Side-chain replacements in a nanobody against a nitroreductase

The target was a nitroreductase from Pseudomonadota. Its binding site was a mostly helical surface, with a hydrophobic patch bordered by charged residues. The binder was a 125-residue nanobody, whose binding loops are called CDR1, CDR2 and CDR3.

Target sequence: MNIVEAIEKRKSVRGFLDQEIPREVIDKILQISSRAPSGSNTQPWKVYVISGEFKRNFSDNFIQYRIDYPKDETPQYQYYPTKWREPYLGRRRATGWGLYGILGIQKGDREGAFKQQLKNYNFFGAPVGIFFTIDSDMEIGSWLDIGMFIQNVMLVSRNFGLETCPQAAWVYHHQKVRELLPIPENETLVCGMAIGYENKEEVANQFITGRESTSVFAKFFGYE

Starting nanobody: QVQLVESGGGLVQAGGSLRLACIASGRKLSYYNMAWFRQAPGKEREFVAAIKDDGSKTYYGESVKGRFTISRDNAKNTVYLQMNRLKPEDTAVYFCAARPFSSRIYPGPSDYDFWGQGTQVTVSS

Co-folded model of the target and the binder:
């Protein structure tokens, strides 16, 4: 797969086949992805991979926990702006209504929205789940580095016929994740990720987010 | 906690029909995959049928395939087992069971976390 195609056709897949992925494929994806640059080659990314019966039990416990305790934890870091403003507010609204519109989840359908949120915790049916952490004493430069690594995982996965969904939902339940998976207290849970084969029958997978043109986000100097 | 109560059991002649119901309380059944198991005297608990949280997929044990139909009504928080062409071998205590939704249907009793108390079905010759 050429690199432009891998990037342009990448989407967050929210419905997977339950077909297993061999450990050696995941290991290869992670190894290739580790070519991401980092400041002073610190390689600040830490990775936890769950699959098989462990993942099944993890997801069962997590879904039951969320059903019984619907409120979010206090997150370890602010993932989103504390005060929403344009143009970011409009983009968030377009994304949220775009996805729920495709799913037939109407405004005020709290049960339908919650059920869709619960699907994060079984990784949208994917056979493999991943958690990314960073040591809590790392600064903003290392956070940029782990972001580049995470994007490499998503792109490299496509070369193996796999798709992904990066997940912020775990950040709001990091203490529960740590209860079920032995992540040290000195690590911050950055996000999760589902990896699997796309279920093309899943209507959620038809949702494609837009992108602004370069004239909106880039300024050129010296091209006269 | 989800609580499950079975009903509809009883005595029936061979060739007859019964409809079991499993009513859930405490939680929405739409969050759960559901199954029926049965246990005859002196035997281990046997898988009968399972249904996904949204009703999109069903699975049946070989001994009941073609005779039994599992269904659900999430609006009524109820799962049903329609049992047709009953045989004396179908005599057992029937249990409703629940687990959080998953992409697979699991036929093992160890895969289910919540159980009803059971309802007796007796099929006479």
């Amino acid at each position: 797969m050429n690199i432009v195609e891998a990037i342009e056709k990448r989407k967050s897949v929210r419905g997977f086949l339950d077909q297993e992925i061999p450990r050696e494929v995941i290991d290869k994806i992670l190894q290739i992805s580790s070519r991401a640059p980092s400041g002073s080659n610190t390689q600040p990314w830490k990775v936890y991979v769950i699959s098989g019966e462990f993942k099944r039990n993890f997801s069962d416990n997590f879904i039951q926990y969320r059903i019984d305790y619907p409120k979010d934890e206090t997150p370890q870091y602010q993932y989103y702006p504390t005060k929403w403003r344009e143009p970011y507010l409009g983009r968030r609204r377009a994304t949220g209504w775009g996805l729920y519109g495709i799913l037939g989840i109407q405004k005020g359908d709290r049960e339908g929205a919650f059920k869709q949120q619960l699907k994060n915790y079984n990784f949208f049916g994917a056979p493999v789940g991943i958690f990314f952490t960073i040591d809590s004493d790392m600064e903003i430069g290392s956070w940029l580095d782990i972001g580049m690594f995470i994007q490499n995982v998503m792109l490299v996965s496509r070369n193996f016929g796999l798709e992904t969904c990066p997940q912020a939902a775990w950040v709001y339940h990091h203490q529960k994740v740590r209860e079920l998976l032995p992540i040290p207290e000195n690590e911050t849970l950055v996000c999760g990720m589902a990896i699997g084969y796309e279920n093309k029958e899943e209507v959620a997978n038809q949702f494609i987010t837009g992108r602004e043109s370069t004239s909106v986000f880039a300024k050129f100097f010296g091209y006269e | 906690q989800v609580q499950l109560v079975e009903s509809g059991g009883g005595l029936v002649q061979a060739g007859g029909s019964l409809r079991l119901a499993c009513i859930a309380s405490g939680r929405k059944l739409s969050y759960y995959n559901m199954a029926w198991f049965r246990q005859a005297p002196g035997k281990e608990r046997e898988f009968v049928a399972a249904i996904k949280d949204d009703g999109s997929k069903t699975y049946y044990g070989e001994s009941v395939k073609g005779r039994f139909t599992i269904s659900r009504d999430n609006a009524k928080n109820t799962v049903y087992l329609q049992m047709n062409r009953l045989k004396p071998e179908d005599t057992a205590v029937y249990f409703c069971a629940a687990r959080p939704f998953s992409s697979r249907i699991y036929p093992g009793p160890s895969d289910y976390d919540f159980w009803g108390q059971g309802t007796q079905v007796t099929v006479s010759s």

Residues are numbered sequentially along each chain, not by an antibody scheme. All structures and outcomes here are a model's predictions, plausible but unverified by experiment. Each variant was made from, and compared with, the best design so far, and replacements always refer to the binder.

1. After tyrosine 31 was changed to histidine, tyrosine 106 to phenylalanine and aspartate 111 to asparagine, predicted binding dropped sharply. In CDR1, Tyr31 had rested on the target's Ile67, Phe114, Lys115 and Leu118. In CDR3, Tyr106 had lain against the target's Arg56, while Asp111 formed a salt bridge with it. The variant could not be placed reliably, but a smaller, more polar ring and a lost charge were plausible causes. The starting design was kept.

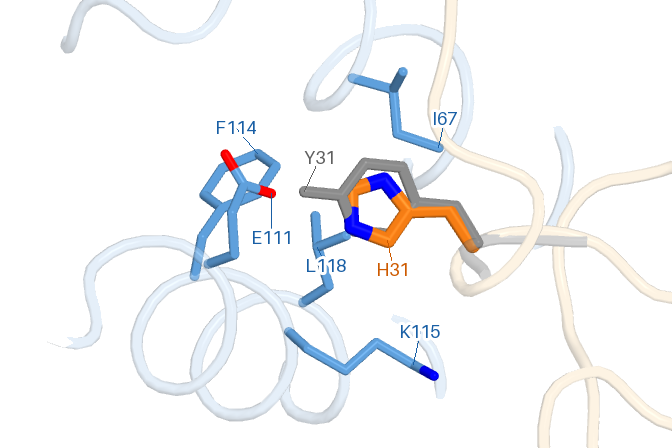
Tyrosine 31 to histidine near the target's Ile67, Phe114, Lys115 and Leu118, with the old side chain gray, the new one orange and target residues blue. Only one of the repeated predictions is pictured each time, with dashes for its possible hydrogen bonds; the discussion ignores those that don't recur across predictions.

2. Changing serine 30 to phenylalanine, asparagine 33 to aspartate, methionine 34 to valine and arginine 104 to lysine improved on the starting design's predicted affinity. Phe30 kept serine's backbone hydrogen bond to the target's Lys115 and added packing against Glu111, Gly112 and Lys115, a likely source of the gain. The binder's Lys28 also gained a salt bridge to Glu111, though its Arg27 and Pro100 lost some packing. In CDR3, Lys104 kept the salt bridge to the target's Asp18 but gave up arginine's other contacts there and with Glu20. Positions 33 and 34 made no lasting contact. All four replacements were carried forward.

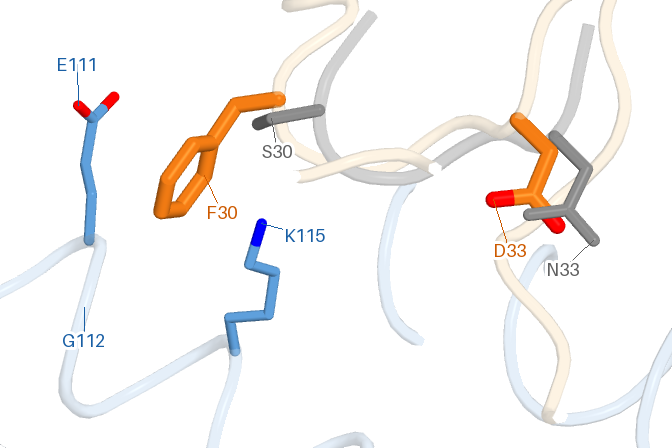
Serine 30 to phenylalanine and asparagine 33 to aspartate, with the target's Glu111, Gly112 and Lys115.

3. Introducing valine 34 to alanine, proline 107 to valine and glycine 108 to arginine raised the computed affinity. None of these positions touched the target steadily before or after, so contacts did not explain the gain. Replacing proline and glycine may have altered the shape of CDR3. This became the best design so far.

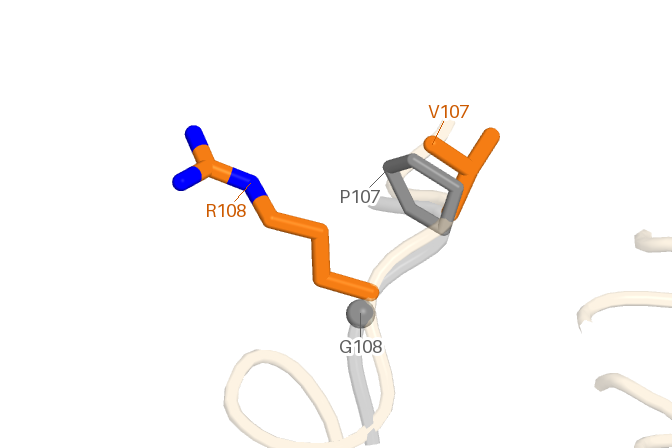
Glycine 108 to arginine and proline 107 to valine, with no target residue near enough to draw.

4. With phenylalanine 101 changed to methionine and tyrosine 106 to tryptophan, modelled affinity stayed about where it was. In CDR3, Met101 kept the ring's packing on the target's Lys115, Leu118 and Lys119 but no longer reached Ile63. Trp106 lay against the target's Arg56 as tyrosine had. Both side chains apparently served as substitutes, but neither was adopted.

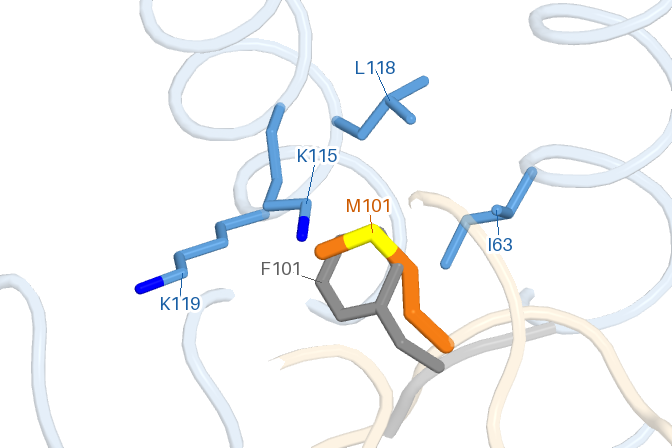
Phenylalanine 101 to methionine beside the target's Ile63, Lys115, Leu118 and Lys119.

5. Changing phenylalanine 30 to isoleucine, tyrosine 31 to phenylalanine, aspartate 53 to glutamate and phenylalanine 101 to leucine made the binder inferior in predicted binding. Phe31 preserved tyrosine's contacts, and Glu53 in CDR2 preserved the salt bridge to the target's Lys115. Ile30, however, touched only the target's Glu111 and lost the backbone hydrogen bond, while Leu101 touched only Lys115. These smaller, branched side chains probably covered too little surface, and the variant was set aside.

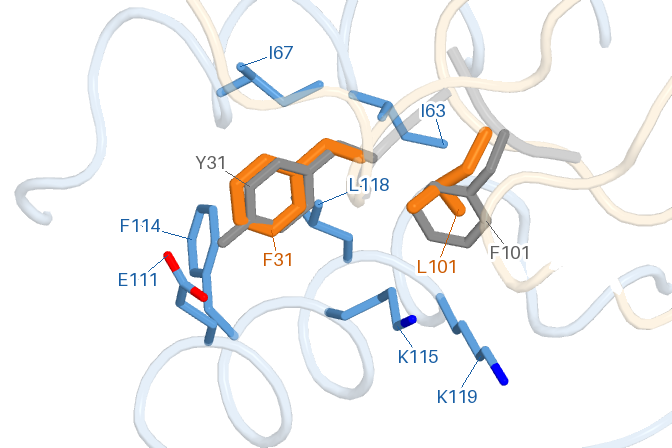
Tyrosine 31 to phenylalanine and phenylalanine 101 to leucine, around the target's Ile63, Ile67, Lys115 and Leu118.

6. The variant changing phenylalanine 30 to asparagine, tyrosine 106 to phenylalanine and phenylalanine 114 to tyrosine was predicted to bind much worse. Asn30 kept the backbone hydrogen bond but none of the ring's packing, and the binder's Phe101 lost touch with the target's Lys115. Phe106 still met the target's Arg56, and Tyr114 in CDR3 added a hydrogen bond to Gln64. That bond apparently could not make up for the lost packing, so nothing was kept.

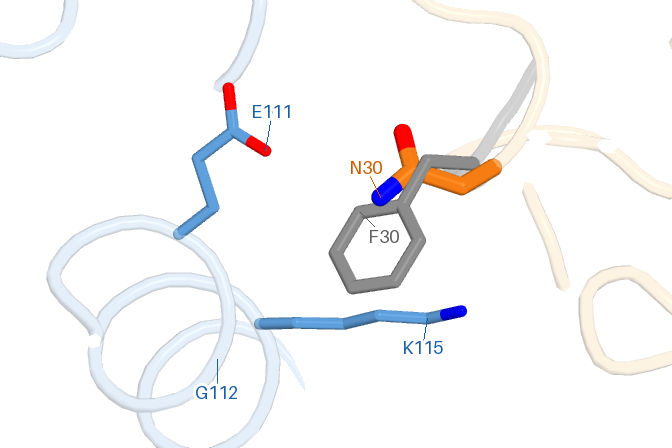
Phenylalanine 30 to asparagine near the target's Glu111, Gly112 and Lys115.

7. After arginine 27 was changed to tyrosine, phenylalanine 30 to methionine and tyrosine 31 to tryptophan, computed binding was greatly reduced. Tyr27 traded a salt bridge with the target's Asp68 for a hydrogen bond and packing on Ile67. Met30 no longer packed against the target's Gly112 or Lys115, and Trp31 also lost Lys115. The missing charge pair and looser fit around that lysine may both have mattered. The variant was dropped.

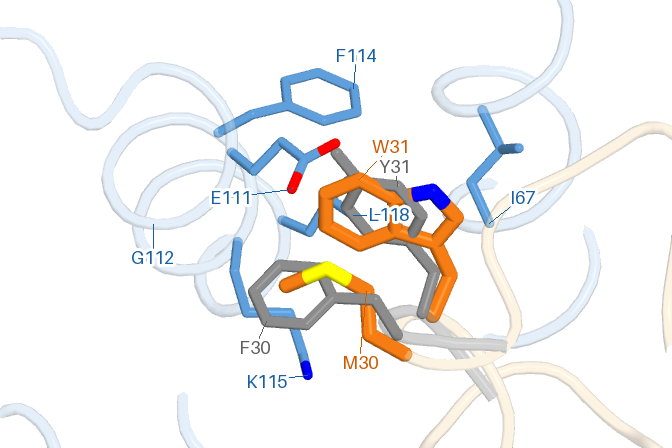
Tyrosine 31 to tryptophan and phenylalanine 30 to methionine, with the target's Ile67, Glu111, Phe114, Lys115 and Leu118.

8. Changing tyrosine 31 to histidine, aspartate 53 to glutamate, serine 102 to aspartate and lysine 104 to arginine brought a steep decline in predicted affinity. No dependable pose emerged. The replacements at 53 and 104 conserved charge, whereas Asp102 added one where serine had only grazed the target's Asn122. Histidine 31, shared with the first variant, was again a suspect, perhaps being too polar for the hydrophobic patch. None was retained.

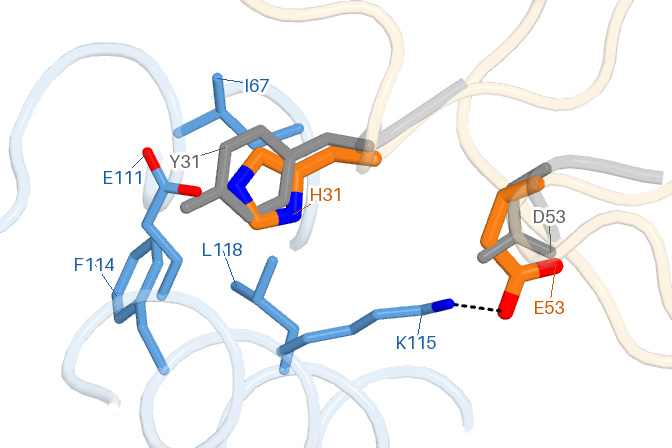
Tyrosine 31 to histidine and aspartate 53 to glutamate, with the target's Ile67, Phe114, Lys115 and Leu118.

9. Introducing tyrosine 32 to phenylalanine, phenylalanine 101 to tyrosine and tyrosine 106 to leucine greatly lowered the expected affinity, and the binder's placement became uncertain. Tyr32 in CDR1 had packed on the target's Gln64 and Ile67 and hydrogen-bonded to Gln64. The variant removed its hydroxyl, added one at a position facing the target's Ile63 and Leu118, and took the ring away from Arg56. Any of these could have hurt, and all were discarded.

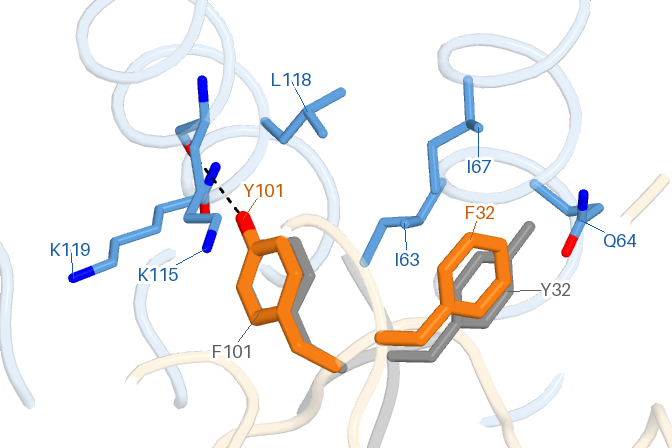
Phenylalanine 101 to tyrosine and tyrosine 32 to phenylalanine, near the target's Ile63, Gln64, Ile67 and Leu118.

10. With lysine 28 changed to serine and serine 110 to leucine, predicted affinity fell. Lys28 had packed against the target's Glu111 and paired with its charge, whereas short, neutral Ser28 hardly reached it. Position 110 in CDR3 lost only a glancing contact with the target's Arg56, so the salt bridge was the likelier cause. The best design so far stood.

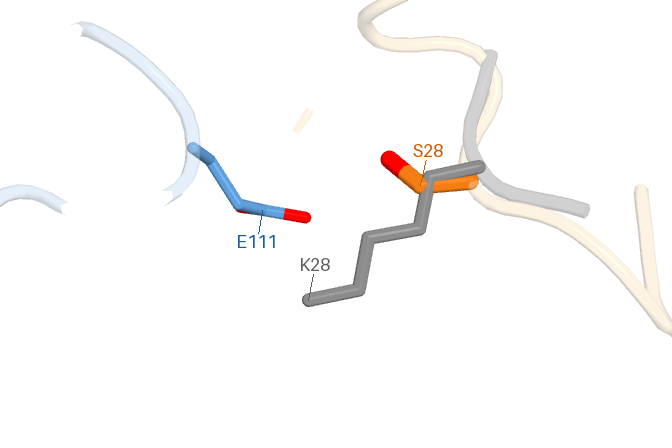
Lysine 28 to serine beside the target's Glu111.

11. Changing tyrosine 31 to valine, phenylalanine 101 to tryptophan, serine 103 to alanine and tyrosine 106 to asparagine left the binder far inferior in modelled binding. Ser103 had merely brushed the target's Asn122 and Gly125, but the other replacements removed the rings at 31 and 106 and enlarged the one at 101. Poorer packing was a reasonable guess, though there was no trustworthy pose to confirm it. The variant was not kept.

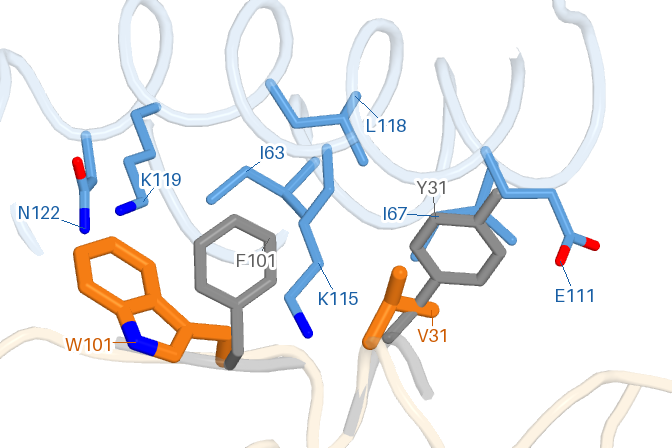
Phenylalanine 101 to tryptophan and tyrosine 31 to valine, laid onto the earlier design's pose near the target's Ile63, Ile67, Lys115 and Leu118.

12. The variant changing aspartate 53 to tyrosine and aspartate 111 to glutamate was computed to bind far worse, and it had no reliable pose. The aspartates had formed salt bridges with the target's Lys115 and Arg56, respectively. Glutamate conserved the charge, while tyrosine removed it and added bulk, making position 53 the likelier culprit. Both aspartates stayed.

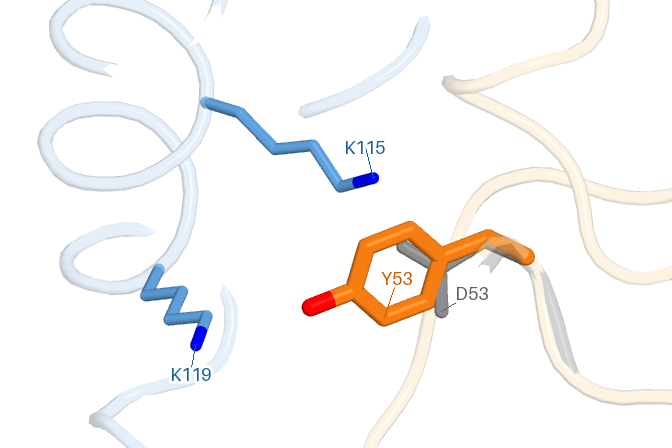
Aspartate 53 to tyrosine, laid onto the earlier design's pose beside the target's Lys115 and Lys119.

13. After phenylalanine 30 was changed to serine, alanine 34 to valine, lysine 104 to arginine and valine 107 to proline, predicted binding was reduced. Each undid an earlier replacement. Ser30 kept the backbone hydrogen bond but lost the ring's packing, again suggesting that the ring mattered. Arg104 still paired with the target's Asp18 but no longer packed on it, the binder's Arg27 regained the target's Ile67, and positions 34 and 107 remained out of contact. The reversals were not adopted.

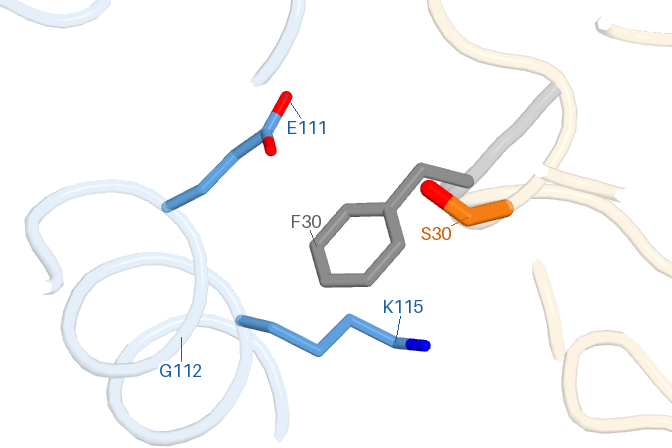
Phenylalanine 30 to serine near the target's Glu111, Gly112 and Lys115.

14. Changing tyrosine 31 to tryptophan and aspartate 111 to leucine gave an improvement in predicted affinity. Trp31 kept all of tyrosine's contacts and also reached the target's Glu111. Unlike in variant 7, it had Arg27 and Phe30 as neighbours, which may explain its different fit. Leu111 gave up the salt bridge to the target's Arg56 but still packed against it, and the binder's Arg108 gained a salt bridge to the target's Glu53, perhaps compensating. Both replacements were kept, though their separate effects remained unknown.

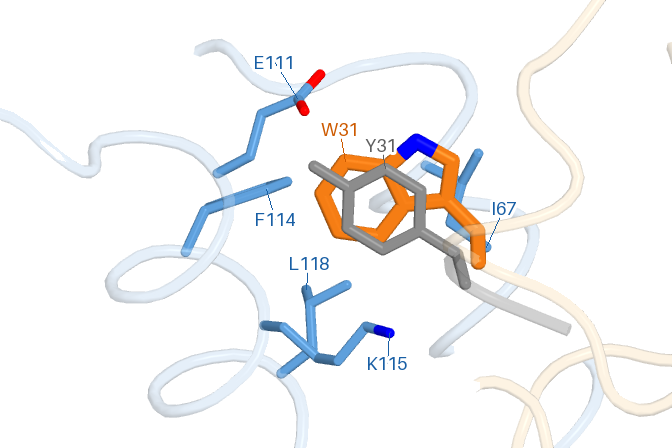
Tyrosine 31 to tryptophan with the target's Ile67, Glu111, Phe114, Lys115 and Leu118.

Variant 14 was the best design overall, building on variants 2 and 3. It had a confidently modelled interface and was predicted to bind far better than the start.

Final nanobody: QVQLVESGGGLVQAGGSLRLACIASGRKLFWYDAAWFRQAPGKEREFVAAIKDDGSKTYYGESVKGRFTISRDNAKNTVYLQMNRLKPEDTAVYFCAARPFSSKIYVRPSLYDFWGQGTQVTVSS

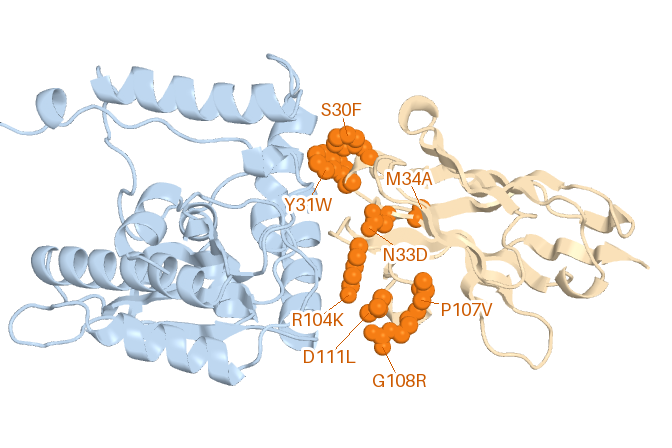
The final complex, with the target pale blue, the binder pale orange and side chains that differ from the start shown as orange spheres.

The predictions favored large aromatic side chains at binder positions 30, 31 and 101, covering the target's Ile63, Ile67, Phe114 and Leu118 and the hydrocarbon portions of Glu111 and Lys115. The best combination was Phe30, Trp31 and Phe101, with methionine apparently tolerated at 101. Alongside them, Tyr32 hydrogen-bonded to the target's Gln64, and a ring at 106 lay against its Arg56.

Around this core, the favored design matched charges: the binder's Arg27, Lys28, Asp53, Arg99, Lys104 and Arg108 paired with the target's Asp68, Glu111, Lys115, Asp60, Asp18 and Glu53, respectively. The acid at binder position 111 appeared dispensable. The predictions argued against small or polar replacements for the rings at 30 and 31, and against removing the charges at 27, 28 or 53, although no replacement was tested alone.